Biochemist: What surface of the target, a rhodanese domain-containing protein, does this 81-residue minibinder cover?

Target: MNEDQIRFYESKLQFEIDPWDSKAAIDAGENIVVIDARSAEAFARERIPGAISIPHRTISVETTAGIDRSALIVTYCDGIGCNASTKGALEMARLGFRVKELIGGLEWWKRDGYPTEGTSSGSCEIGSCGCDGIDSSESVS

Starting binder: GKRFVFRDGDITVKVTVDKDLNVRVLIYRNGRAKARVYTFVDPHTKEYRVTVLVDGNEIDVFIIAINDDRDAEVRVRVRRQ

This is the structural model for those sequences.
Amino acid sequence: MNEDQIRFYESKLQFEIDPWDSKAAIDAGENIVVIDARSAEAFARERIPGAISIPHRTISVETTAGIDRSALIVTYCDGIGCNASTKGALEMARLGFRVKELIGGLEWWKRDGYPTEGTSSGSCEIGSCGCDGIDSSESVS
Amino acid sequence: GKRFVFRDGDITVKVTVDKDLNVRVLIYRNGRAKARVYTFVDPHTKEYRVTVLVDGNEIDVFIIAINDDRDAEVRVRVRRQ
């Protein structure tokens, strides 16, 4: 028990990543894959650009087969207190991927002013901005 | 949010201050994460101060909200042991 706690606290800083460092890695073209560990519905509403939707309960050899095994995996959830990203990171690590958890999830990503995608992200929402989606009226997908 | 980077030899300190005065301080030594502090600027004093120990070195971070909380001044000092 004590050795487990020591190992956890020694490693905690190394297996978490801040939105600043994640964004910098993405912008630099580093080999990084961002996984949204939330529900597919949450992903559709608003997500980190380029993220892959793999709800944490569905992580398996099959759902991860298309992911470059040498990439750094970054899992995220809504924010602090949402443990889907931790559970997602655990399952990805069990599959042999190198993984970090995004601290503060989507919430802190947005606080830093980084863009998002999705039906509610300020992109042309289906009913609110007249984009090519489902006409220009209000709607939710 | 405002972002600040300070480098002193092998130590890097990154500070973010957002529009709501939430603060993140990220400290690295030789690229390895050594500390992360998540806090906020005091809305009454408009200041935040911390000293973080990294391998016996003291890292002082001082943050002042200015311009009606739209900006921040950040000072970092590394006191090596």
């Amino acid at each position: 028990m004590n050795e487990d706690q020591i190992r956890f606290y020694e490693s905690k800083l190394q297996f978490e990543i801040d939105p600043w460092d994640s964004k910098a890695a993405i912008d630099a073209g580093e080999n990084i894959v961002v996984i949204d560990a939330r529900s597919a519905e949450a992903f559709a509403r608003e997500r980190i650009p380029g993220a892959i939707s793999i709800p944490h309960r569905t992580i398996s050899v099959e759902t991860t087969a298309g992911i470059d095994r040498s990439a750094l995996i970054v899992t995220y959830c809504d924010g602090i207190g949402c443990n889907a990203s931790t559970k997602g990171a655990l399952e990805m690590a069990r599959l042999g991927f190198r993984v970090k958890e995004l601290i503060g999830g989507l919430e802190w990503w947005k606080r830093d002013g980084y863009p998002t995608e999705g039906t509610s992200s300020g992109s042309c929402e289906i009913g609110s901005c007249g984009c090519d989606g489902i006409d220009s009226s209000e709607s939710v997908s | 949010g405002k972002r600040f980077v300070f480098r002193d030899g092998d130590i890097t300190v990154k500070v973010t201050v957002d529009k709501d005065l939430n603060v993140r301080v990220l400290i690295y030594r030789n690229g390895r994460a050594k500390a992360r502090v998540y806090t906020f600027v005091d809305p009454h004093t408009k200041e935040y101060r911390v000293t973080v120990l990294v391998d016996g070195n003291e890292i002082d971070v001082f943050i002042i909200a200015i311009n009606d909380d739209r900006d921040a001044e950040v000072r970092v000092r590394v006191r090596r042991q």

Structural biologist: Four binder strands lie across helices and loops bearing the target's aromatic W20, W108 and Y114, acidic E16, D18, D21 and D112, and basic R111. All structures and binding effects discussed here are computed predictions rather than measurements.

Biochemist: How does D18R/N22F fare?

Structural biologist: It ranks far better than the start and becomes the running best. Both original residues only graze target R111. Now R18, on strand 2, hydrogen-bonds to that arginine's backbone while F22, on strand 3, rests against it. Binder R3 also gains a salt bridge to target D112. Either substitution could be responsible.

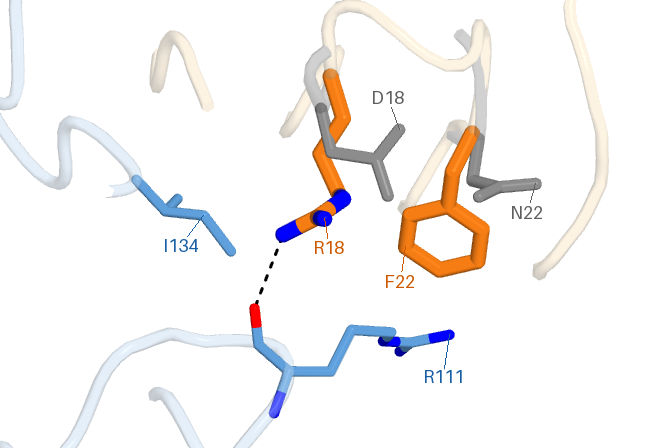
D18R/N22F near target R111 and I134, with the old binder overlaid on the new pose, old side chains gray, new ones orange and target residues blue. The close-ups each come from a single predicted structure, whose polar contacts are dashed; the text follows the consensus of the predictions, so the two can differ.

Biochemist: What about G1N/T16L?

Structural biologist: The modelled interaction gets stronger, and both are kept. N1, at the binder's tip, gains a hydrogen bond to the target's R111 backbone. On strand 2, L16 presses against target W20, which threonine hardly reached, plausibly burying more of the ring. The pose also shifts, moving binder F22 onto target W108.

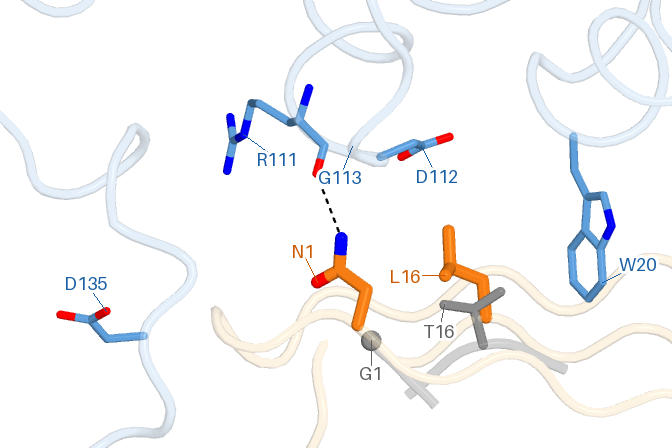
G1N/T16L with target W20, R111, D112, G113 and D135.

Biochemist: And F4W/R36I?

Structural biologist: That mutant scores far below the running best. R36, on strand 4, hydrogen-bonds to the target backbone at L13 and E16 and forms a salt bridge with E16. Isoleucine can do neither. Binder position 4 only brushes target W20 either way, so losing arginine is the likelier cause.

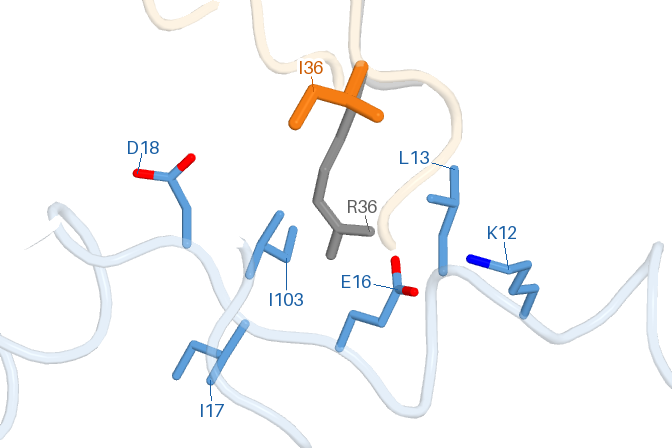
R36I among target L13, E16, D18 and I103.

Biochemist: What does L16F/L26K do?

Structural biologist: It is expected to be a much weaker binder. F16 keeps leucine's contact with target W20 and reaches D112, while K26, on strand 3, adds salt bridges to target D18 and D21. These added contacts don't explain the drop.

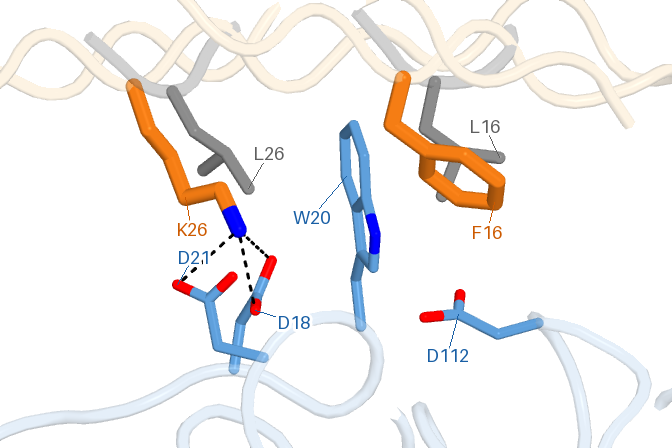
L16F/L26K beside target D18, W20, D21 and D112.

Biochemist: How about R18F/R32L?

Structural biologist: It ranks worse. F18 still lies against target R111 but cannot make the salt bridge that R18 now forms with target D112, and binder N1 loses its hydrogen bond. Position 32, on strand 4, only skims target Q14 either way, which points toward the change at 18.

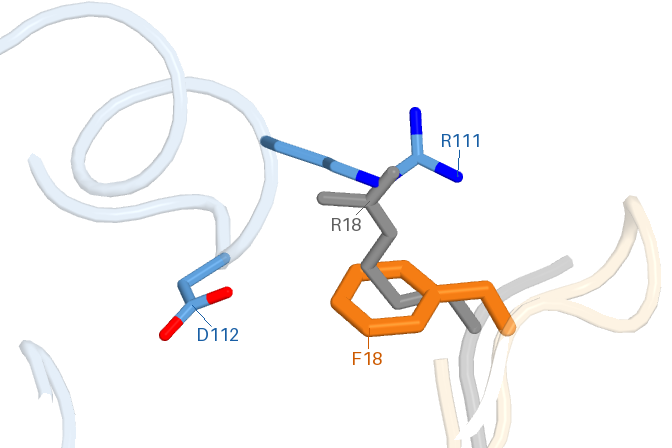
R18F next to target R111 and D112.

Biochemist: What happens with N1K?

Structural biologist: It is predicted to be harmful. Asparagine's hydrogen bond to the target's R111 backbone disappears, lysine finds no lasting partner, and binder R18 loses its salt bridge. A short amide seems to fit better here.

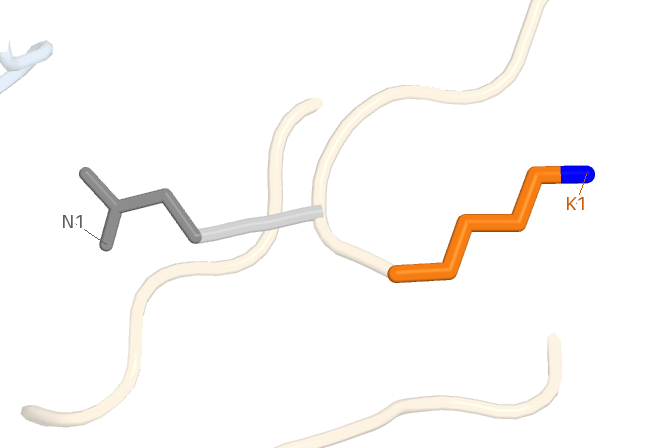
N1K, with the old binder overlaid on the new pose.

Biochemist: And A33S/K34L, on strand 4?

Structural biologist: It ranks about level with the running best, which stays. Binder position 33 hydrogen-bonds to target Q14 through the backbone, which serine does just as alanine did. Neither side chain at 34 makes much contact with target L13.

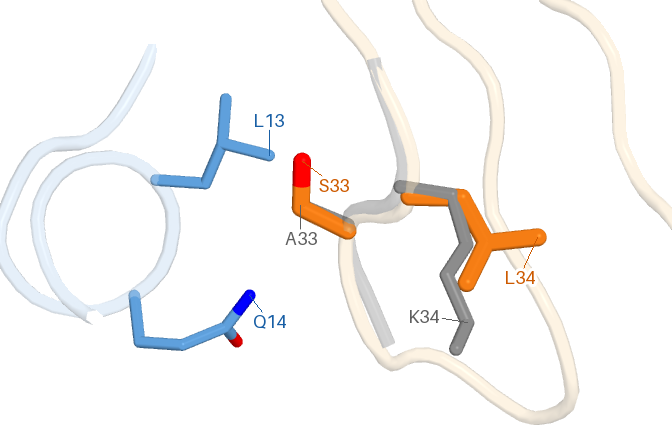
A33S/K34L alongside target L13 and Q14.

Biochemist: What if the pair is A33I/K34L?

Structural biologist: The modelled interaction is essentially unchanged, and the pair is not kept. I33 retains the backbone bond and adds contact with target L13 and Q14, apparently to little effect, while L34 stays peripheral.

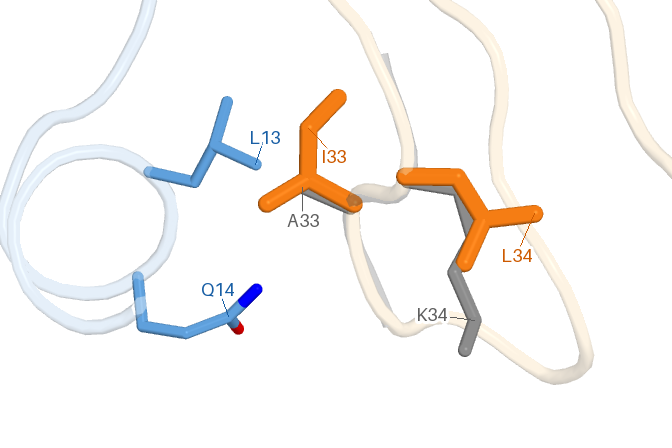
A33I/K34L alongside target L13 and Q14.

Biochemist: How does T39G compare?

Structural biologist: It scores above the running best and is carried forward. Neither threonine nor glycine at this strand 4 position touches the target consistently, so the contacts leave the gain unexplained.

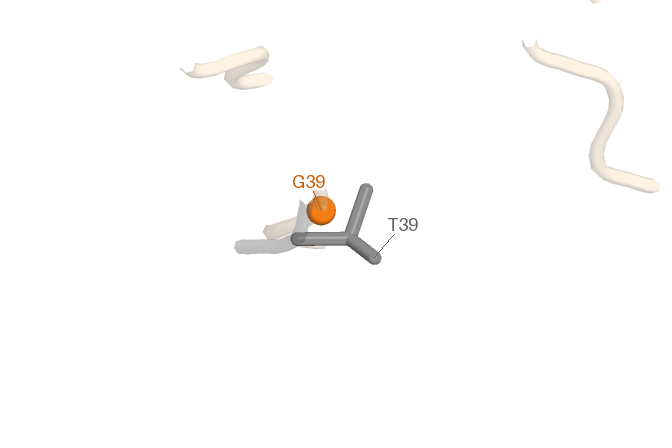
T39G in the binder.

Biochemist: What about A33H?

Structural biologist: The modelled interaction gets weaker. Histidine keeps the backbone bond to target Q14 and leans on L13, but binder R36 loses both hydrogen bonds to the target backbone. Since isoleucine was tolerated, the ring's shape or polarity may matter more than added bulk alone.

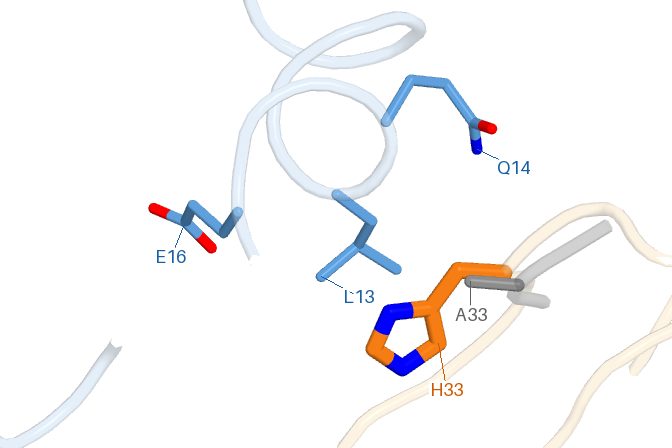
A33H near target L13, Q14 and E16.

Biochemist: And L26Y?

Structural biologist: This mutant ranks far worse. Tyrosine sits against target D18, as leucine did, and adds a hydrogen bond to it, but binder Y28 no longer rests on target D21. Perhaps the ring fits this spot poorly and disturbs its neighbour.

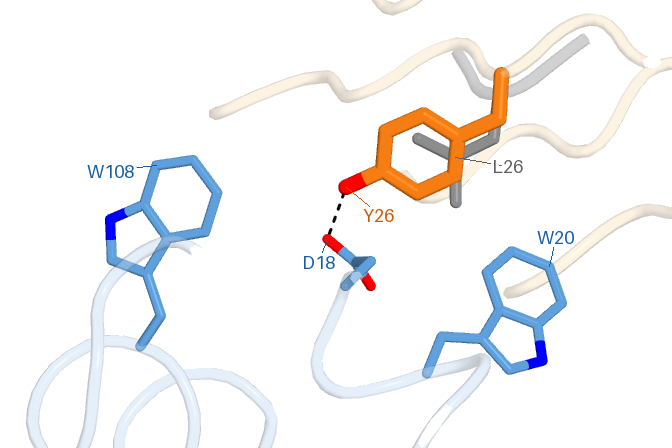
L26Y with target D18, W20 and W108.

Biochemist: What comes of F22N/A33L?

Structural biologist: The pair is predicted to be very harmful. F22's aromatic contact with target W108 vanishes, and asparagine offers no steady replacement. L33 keeps the backbone bond and meets target L13, while binder R36 loses its contact there and both backbone hydrogen bonds. Either substitution, or both, could account for it.

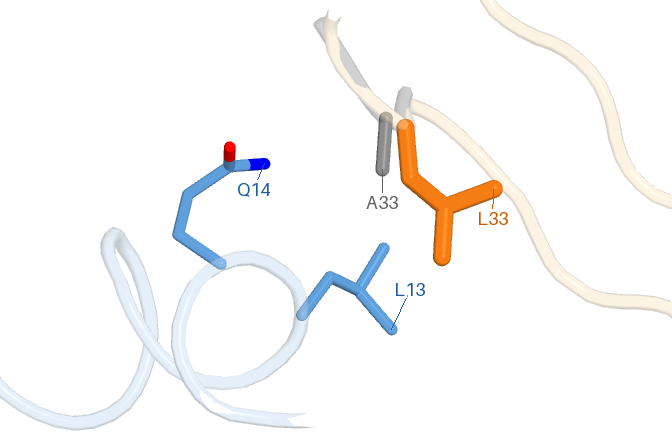
A33L beside target L13 and Q14.

Biochemist: How does R3N/L16Y do?

Structural biologist: It scores far below the running best. On strand 1, R3 hydrogen-bonds to target Y114 and the D112 backbone, whereas the shorter asparagine retains only contact with target W20. Y16 stays on that tryptophan and picks up a bond to the target's D112 backbone, but binder N1 loses its bond to target R111. Arginine's reach may be hard to replace, though the two effects aren't separated.

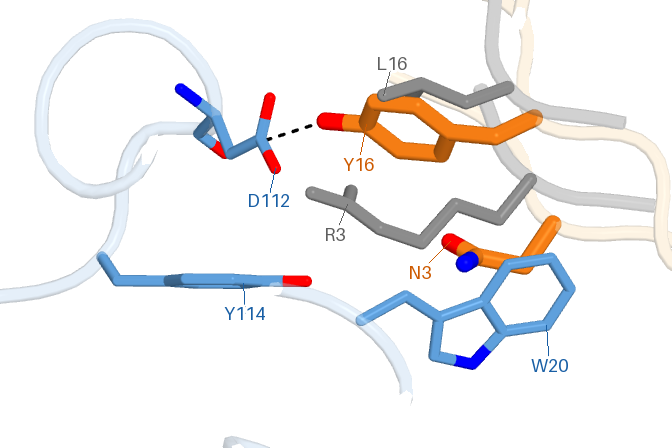
R3N/L16Y among target W20, D112 and Y114.

Biochemist: And F4Y?

Structural biologist: It is predicted to be harmless, with no gain, so F4 stays. Both rings on strand 1 scarcely reach target W20, and the added hydroxyl finds no target partner.

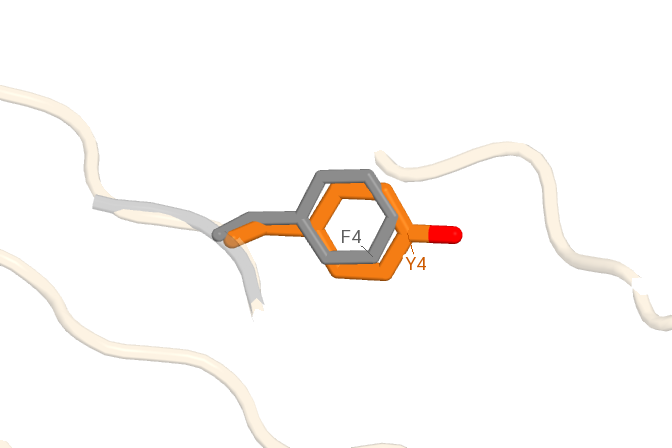
F4Y in the binder.

Biochemist: What does N1R do?

Structural biologist: It ranks worse. In the running best, N1 hydrogen-bonds to the target backbone at R111 and D112. Arginine instead lies against target D112 and G113, and the pose shifts. As with lysine, a long cation seems a poor substitute for the amide.

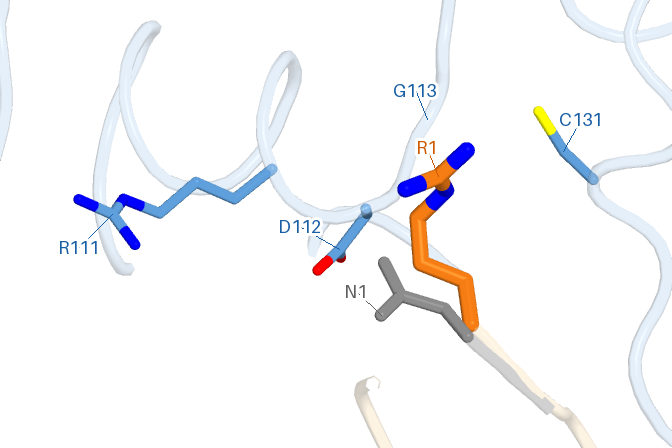
N1R near target R111, D112, G113 and C131, with the old binder overlaid on the new pose.

Biochemist: And L26K by itself?

Structural biologist: It is expected to be a weaker binder. Lysine keeps leucine's contact with target D18 and forms salt bridges to D18 and D21, but binder Y28 stops resting on target D21. Stripping water from these charges may cost more than pairing them returns. The larger drop with L16F/L26K suggests that F16 also hurts, although that mutant lacks T39G.

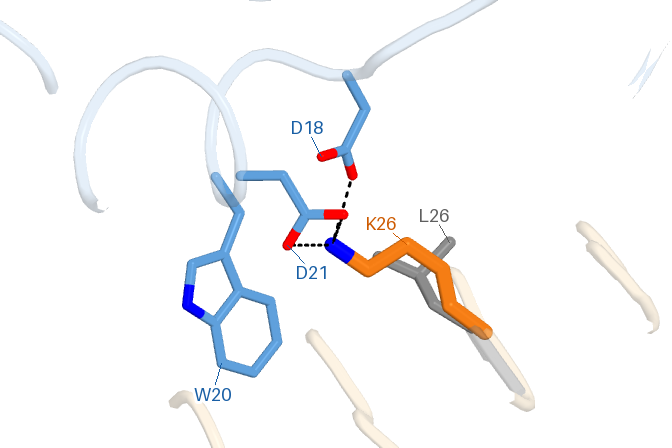
L26K beside target D18, W20 and D21.

Biochemist: Which design is best overall?

Structural biologist: The one carrying G1N/T16L/D18R/N22F/T39G. It ranks far better than the start, and its interface is predicted with confidence.

Final binder: NKRFVFRDGDITVKVLVRKDLFVRVLIYRNGRAKARVYGFVDPHTKEYRVTVLVDGNEIDVFIIAINDDRDAEVRVRVRRQ

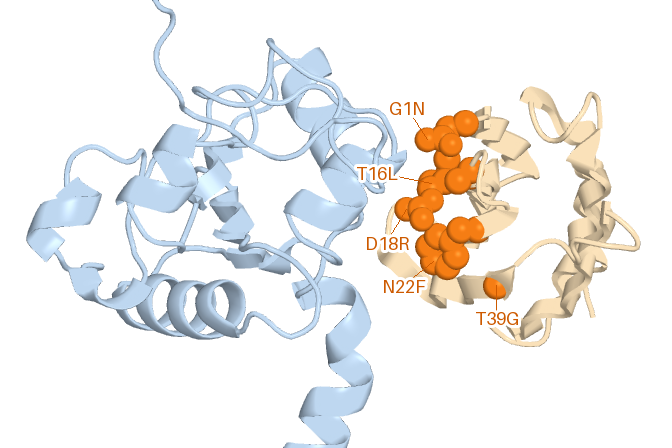
The whole final complex, target pale blue and binder pale orange, with side chains that differ from the start as orange spheres.

Biochemist: So what does this target want from a binder?

Structural biologist: The predictions favor nonpolar cover for its tryptophans, with binder V5 and L16 on target W20 and an aromatic F22 on target W108. They also favor basic partners for its acids: binder K14 for target D21, R18 for target D112, R24 for target D18 and D112, and R36 for target E16. The binder's short amide N1 and long arginines R3 and R36 hydrogen-bond to the target backbone, while its Y28 bonds to target D21. Several of these preferences rest on paired substitutions or modelled contacts alone.

Within the binder, the predictions prefer glycine to threonine at 39 and leucine at 26, even beside acidic target residues. They disfavor lysine or tyrosine at 26, long cations at 1, histidine at 33, and changes that cost R36 its hydrogen bonds.